Biochemist: The target is a DUF739 family protein from Erysipelotrichales.

Target sequence: MGVRANTKISMEYTFDYSKLRGRIREICNTEEAWAVKMGFSDYTKSMRLNNKSNFKSNEIMRCCEILKINKEDIGLYFFTIKN

Starting minibinder: GLSKKEIFKMAADQIIKESGLVSDIAEAAKAYVLENSDVNSISDETVKALLQMLKDILEQEKQQ

Backbone model:
């Protein structure tokens, strides 16, 4: 069972990943192909992209390498707030 | 009183300063939230969660 404080439930800082999903399809063709490159299970992919868990910093950096995302655009893809 | 945006900026600046790290991810997160989100319209809980996210990012990088 999760032992993290529940104060960081996914809905409290949900991000709009629509642009990230678009870039994933542009570069990797499918989210599934991207998940393979990231080393994500289907479960982990779903948890990250649906705001059920946050990307870790090393995952953001690897994602930027795979998707050719420059430092200047990290905020656009990972930190656009939905609410 | 200070607005939520001002509180977020002051707290985020302090968190990054206290880390002693140069983090592209933390700076990008801070800057994008301040520039492209209406921080004053989101819940206090969301502001706290964003600040905790910055702490987590910096802690992860510190262990690198």
């Amino acid at each position: 069972m999760g032992v993290r404080a529940n104060t960081k439930i996914s809905m409290e800082y949900t991000f709009d990943y629509s642009k990230l999903r678009g870039r994933i399809r542009e570069i990797c063709n499918t989210e599934e192909a991207w998940a393979v490159k990231m080393g994500f299970s289907d479960y982990t992919k779903s948890m990250r992209l649906n705001n059920k868990s946050n990307f870790k910093s090393n995952e953001i950096m690897r994602c930027c390498e795979i998707l050719k995302i420059n430092k200047e655009d990290i905020g656009l893809y990972f930190f656009t707030i939905k609410n | 009183g200070l607005s939520k945006k001002e509180i977020f900026k002051m707290a985020a600046d302090q968190i990054i300063k206290e880390s002693g790290l140069v983090s592209d991810i933390a700076e990008a997160a801070k800057a994008y939230v301040l520039e492209n989100s209406d921080v004053n319209s989101i819940s206090d809980e969301t502001v706290k969660a964003l600040l905790q996210m910055l702490k987590d990012i910096l802690e992860q990088e510190k262990q690198q």

Structural biologist: Every structure and binding outcome here is a computer prediction, not a measurement.

Biochemist: Is the Y32Q design a stronger binder?

Structural biologist: Yes, it is predicted to be much stronger, and it becomes the parent. On binder helix 2, glutamine keeps tyrosine's contacts with target Gly75, Leu76 and Phe79, but hydrogen-bonds to the Leu76 backbone instead of Thr80. The slimmer side chain may fit this patch better.

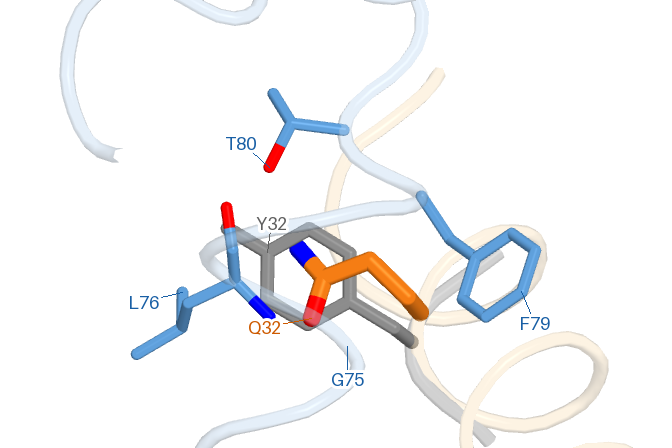
Y32Q, with the old side chain gray, the new one orange, and target Gly75, Leu76, Phe79 and Thr80 blue. Only one of the repeated predictions is pictured each time, with dashes for its possible hydrogen bonds; only those that persist from model to model count as bonds in the text.

Biochemist: Q60F: keep or toss?

Structural biologist: Toss; predicted binding worsens sharply. Binder Gln60, on helix 3, lies against target Lys56 and hydrogen-bonds to the Ser57 backbone. Phenylalanine meets target Asn58 and Met61 instead, and distant contacts with target Glu12 disappear, suggesting an unfavorable shift in how this design sits.

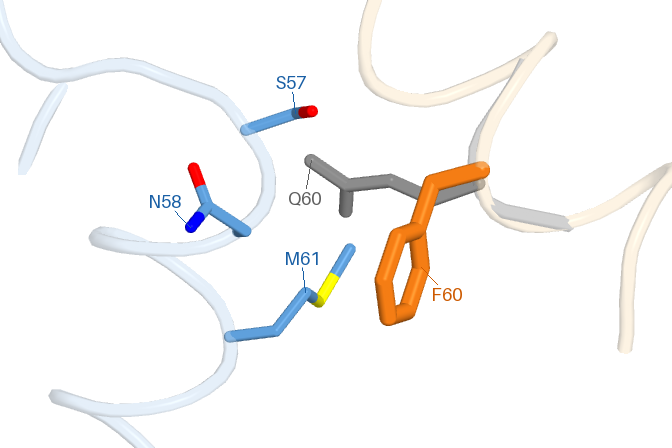
Q60F near target Ser57, Asn58 and Met61, with the old binder laid onto the new pose.

Biochemist: Could I57Q+E61S weaken the interaction?

Structural biologist: Yes, it likely weakens it greatly. In the parent's helix 3, Ile57 touches target Phe79 and Glu61 touches target Ser57. Losing hydrophobic cover over Phe79 may matter, but this design cannot be placed reliably, so its contacts are unknown.

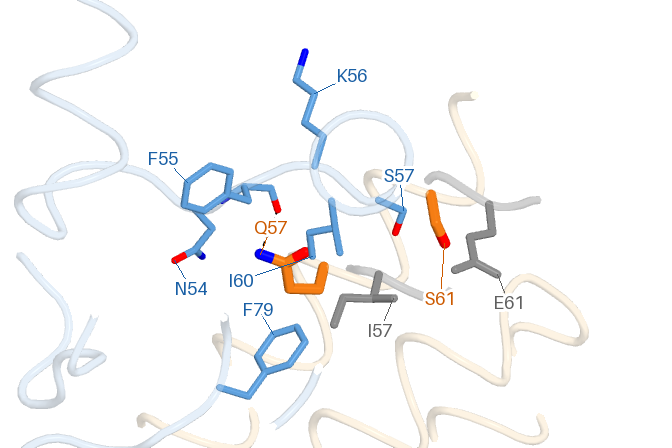
I57Q+E61S near target Ser57, Ile60 and Phe79.

Biochemist: Does E45K+A49S+Q60D reduce the binder's hold?

Structural biologist: Yes, the predicted hold is reduced. Along helix 3, Lys45 gains a salt bridge to target Glu12, but Ser49 loses alanine's contact with it, and the shorter Asp60 hardly reaches target Lys56 and Ser57. The losses seem to outweigh the gain.

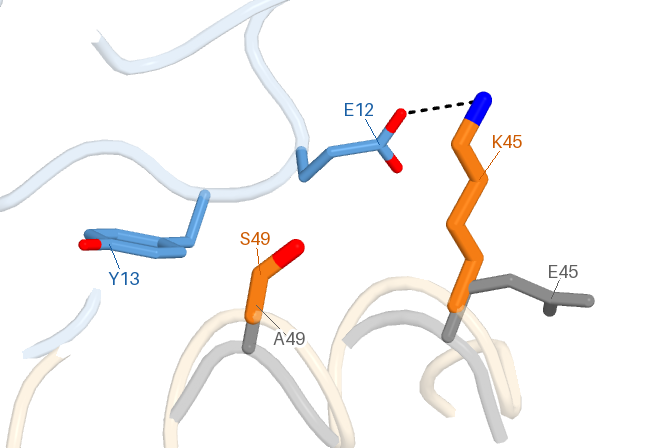
E45K+A49S beside target Glu12 and Tyr13.

Biochemist: Does D24R leave binding unchanged?

Structural biologist: No, predicted binding drops steeply. Binder Asp24, on helix 2, forms a salt bridge with target Lys71. Arginine touches target Lys71 and Ile74, but replacing a complementary charge with a like one is probably costly.

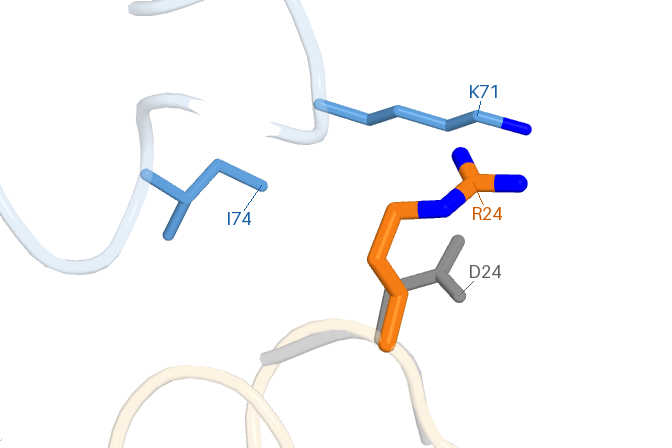
D24R beside target Lys71 and Ile74.

Biochemist: What's the verdict on V33A+S37F+I57H?

Structural biologist: Unfavorable: weaker predicted binding. On binder helix 2, Ala33 loses valine's contact with target Ile81, while Phe37 in the loop finds no lasting partner. Binder His57 still meets target Phe79 and adds a hydrogen bond to Ser57. Reduced hydrophobic contact may be responsible, though no edit is isolated.

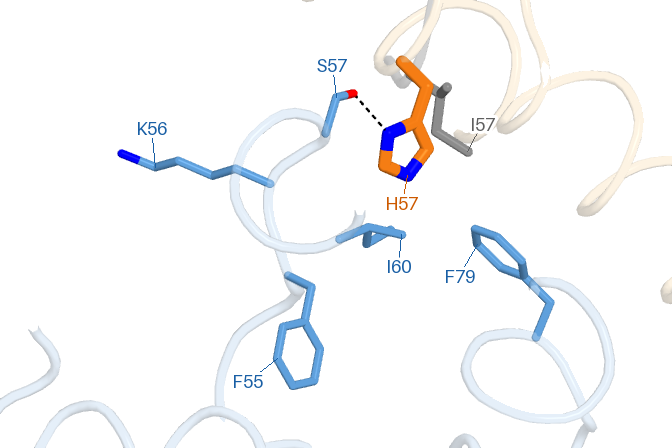
I57H near target Ser57, Ile60 and Phe79.

Biochemist: Is V33L+S37V+Q60N a stronger binder?

Structural biologist: No, it is predicted to be far weaker. The parent's Val33 touches target Ile81, its Gln60 engages target Lys56 and Ser57, and its Ser37 has no stable partner. No dependable bound arrangement emerges after the edits, so contacts cannot explain the drop.

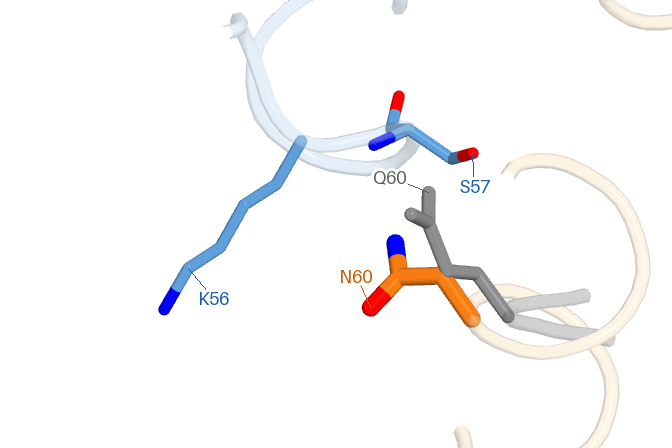
Q60N beside target Lys56 and Ser57.

Biochemist: A49Y+M53Q: keep or toss?

Structural biologist: Toss; modelled binding worsens. On helix 3, Tyr49 keeps target Tyr13 and trades Glu12 for Phe15, while Gln53 gives up methionine's contacts with target Tyr13, Phe15 and Phe79. Both new residues hydrogen-bond to target Asn54, apparently poor compensation for methionine's place in that aromatic cluster.

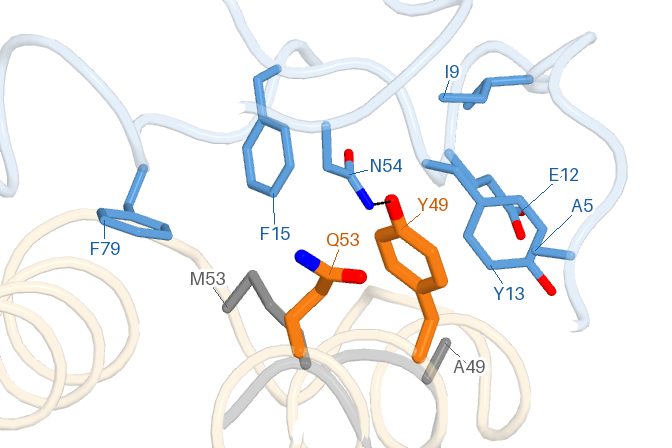
A49Y+M53Q among target Tyr13, Phe15, Asn54 and Phe79.

Biochemist: Could V33I+E45S weaken the interaction?

Structural biologist: Unlikely; it is expected to strengthen it, and this becomes the parent. Binder Ile33 keeps valine's contact with target Ile81 using a larger hydrophobic group. Binder Ser45 hydrogen-bonds to target Glu12, where glutamate puts acid against acid. Either edit could supply the gain.

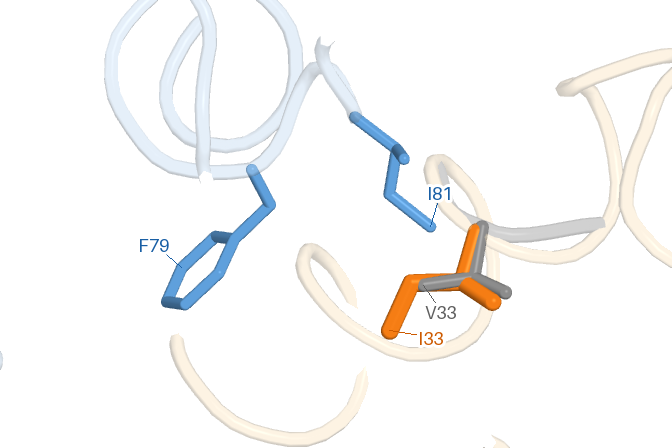
V33I beside target Phe79 and Ile81.

Biochemist: Does Q32G+N36I+S45R loosen the hold?

Structural biologist: Yes, the computed hold is much looser. Binder Gly32 all but loses target Gly75 and Phe79, and glycine may also destabilize helix 2. The design falls even though its Ile36 gains contact with target Thr80 and Ile81 and its Arg45 forms a salt bridge with target Glu12.

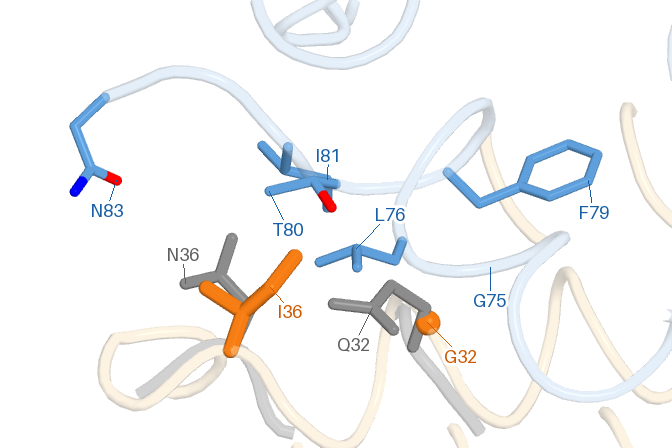
Q32G+N36I near target Gly75, Phe79, Thr80 and Ile81.

Biochemist: Does Q14E+I42F+S45K leave binding unchanged?

Structural biologist: No, predicted binding goes up, making this the parent. In the binder's loop, Phe42 reaches target Ile81, which isoleucine does not, and Ser37 joins it. Binder Lys45 rests against target Glu12 without serine's hydrogen bond, and Glu14 on helix 1 stays off the interface. Better burial of Ile81 is plausible, but the edits' effects cannot be separated.

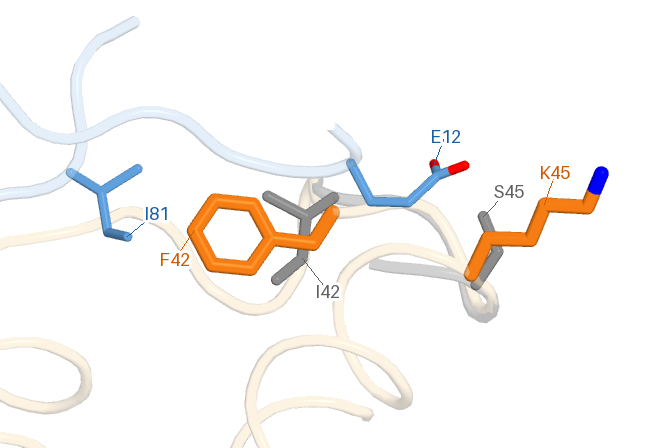
I42F+S45K with target Glu12 and Ile81.

Biochemist: What's the verdict on Q32R+L50H+D56E?

Structural biologist: Unfavorable: binding is modelled as weaker. Binder Arg32 retains glutamine's contacts and adds target Leu76, while Glu56 only grazes the target. On helix 3, His50 keeps target Tyr13 but loses leucine's contact with Ile81, a possible cost of putting a polar ring in a hydrophobic patch.

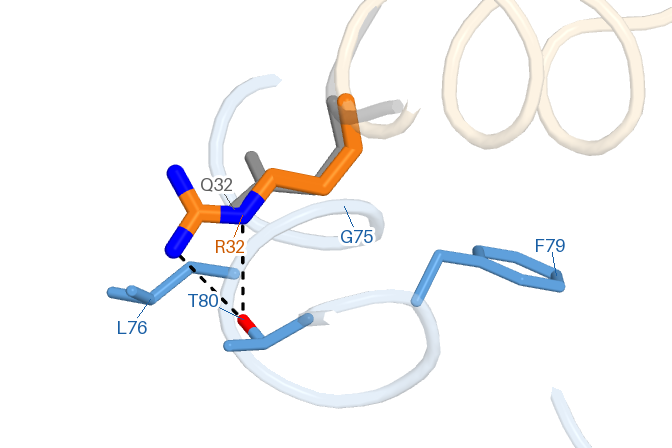
Q32R beside target Gly75, Leu76, Phe79 and Thr80.

Biochemist: Is the Q64S design a stronger binder?

Structural biologist: No, it is predicted to bind about as well, so the parent stays. The binder's terminal Gln64 hydrogen-bonds to target Ser57 and serine does not, suggesting that bond contributes little.

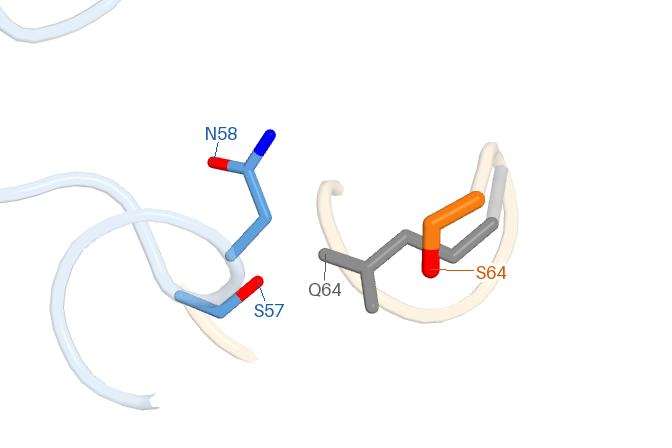
Q64S near target Ser57 and Asn58.

Biochemist: Q60F on the current parent: keep or toss?

Structural biologist: Either; predicted binding is essentially unaffected, and the parent keeps Gln60. Phenylalanine loses the backbone hydrogen bond but lies along target Lys56, Ser57 and Asn58, while binder Glu61 gains a hydrogen bond to Ser57. Given its large penalty earlier, this edit's effect appears to depend on the surrounding sequence.

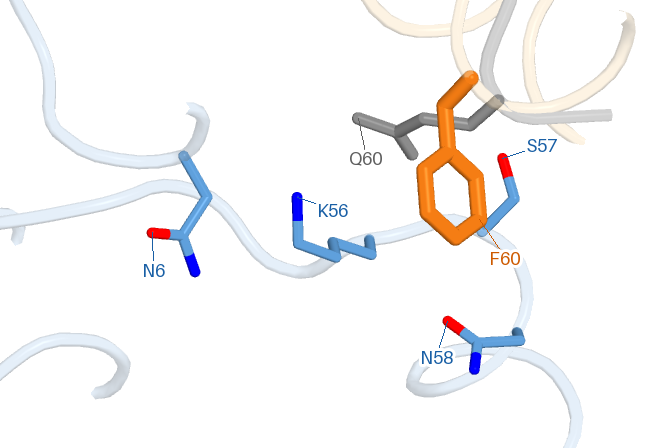
Q60F beside target Lys56, Ser57 and Asn58.

Biochemist: Could I25M+I57Q+Q60Y weaken the interaction?

Structural biologist: Yes, a weaker interaction is predicted. On helix 2, Met25 loses isoleucine's contact with target Met61. Binder Gln57 leaves target Phe79 to hydrogen-bond with the Phe55 and Ser57 backbone, and binder Tyr60 bonds to target Asn58 instead of Ser57. Again, polar bonds seem not to replace hydrophobic contact.

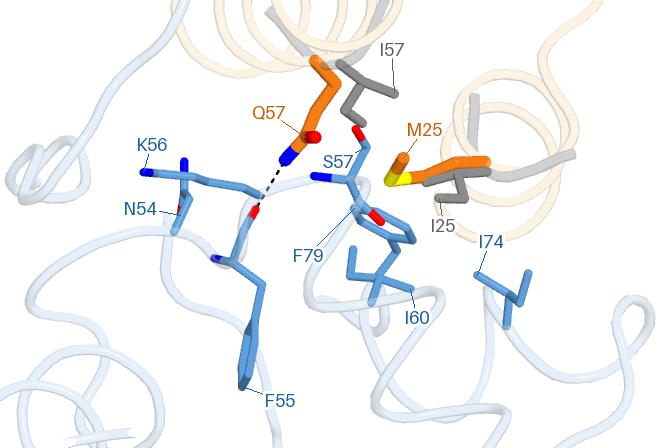
I25M+I57Q near target Phe55, Ser57, Ile60 and Phe79.

Biochemist: Does D24A+I25R+E61S reduce the hold?

Structural biologist: Yes, the expected hold is far weaker, and the binder's placement is uncertain. Alanine cannot form Asp24's salt bridge to target Lys71, and arginine brings charge where binder Ile25 nestles against target Ile60, Met61 and Phe79. Both explanations are chemical inferences.

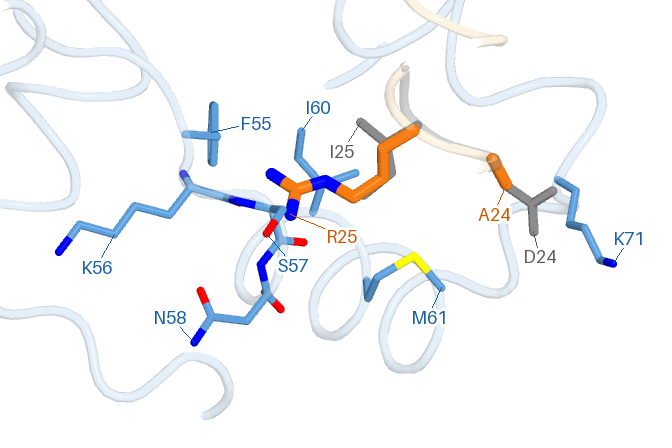
D24A+I25R laid onto the parent's pose, near target Ile60, Met61 and Lys71.

Biochemist: Does I25L leave binding unchanged?

Structural biologist: Yes, it is predicted to be about the same, so the parent stands. Leucine keeps target Ser57, Ile60 and Met61 and exchanges Phe79 for Ile74. This patch appears to accept either branched hydrophobic shape.

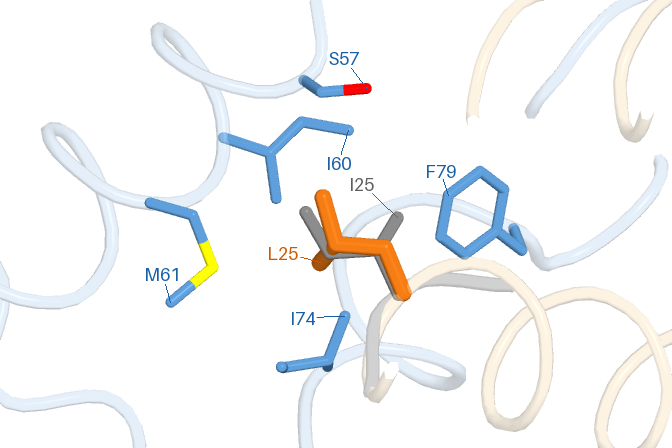
I25L among target Ser57, Ile60, Met61, Ile74 and Phe79.

Biochemist: What's the verdict on K45D+D56E+Q60E?

Structural biologist: Indifferent: no real change in predicted binding, and the parent is retained. Binder Glu60 preserves glutamine's contacts and adds a hydrogen bond to target Ser57, while binder Glu56 stays clear. Binder Asp45 puts a like charge beside target Glu12. These effects may be small or may cancel.

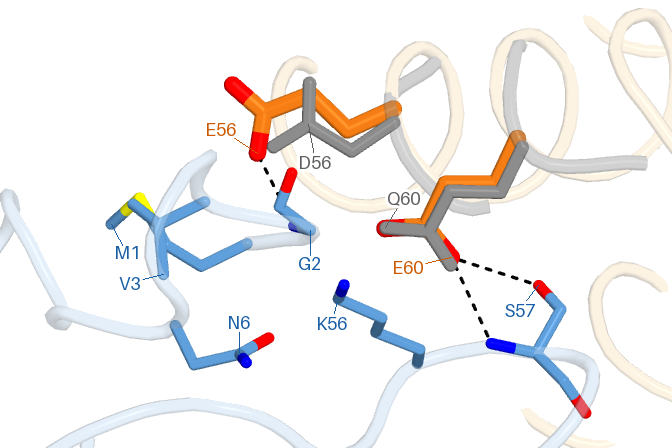
D56E+Q60E near target Asn6, Lys56 and Ser57.

Biochemist: Which design is best overall?

Structural biologist: The one carrying Q14E+Y32Q+V33I+I42F+E45K, which is predicted to bind far better than the start.

Its sequence: GLSKKEIFKMAADEIIKESGLVSDIAEAAKAQILENSDVNSFSDKTVKALLQMLKDILEQEKQQ

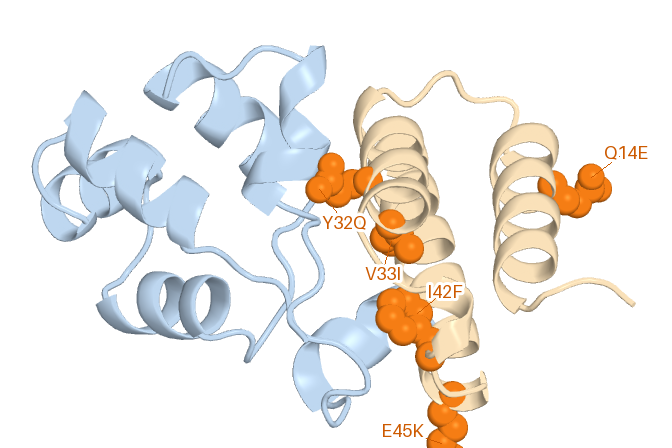
The whole final complex, with the target pale blue, the binder pale orange, and side chains that differ from the start as orange spheres.

Biochemist: What does this target want from a binder?

Structural biologist: The predictions favor a hydrophobic face built from helices 2 and 3. That means isoleucine or leucine at binder position 25 against target Ile60 and Met61, Met53 against target Tyr13, Phe15 and Phe79, and Ile57 against Phe79. Binder Ile33, Phe42 and Leu50 surround target Ile81, though much of this evidence comes from combined edits.

Single edits support an acidic Asp24 opposite target Lys71, and glutamine over tyrosine at binder position 32, beside target Gly75 and Phe79. Binder positions 45 and 64 look tolerant, while glutamine is a dependable choice at 60, next to target Lys56 and Ser57. The predictions disfavor arginine at 24, and designs that put glycine at 32, alanine at 33, or polar side chains at 25, 50, 53 or 57, even when they gain hydrogen bonds.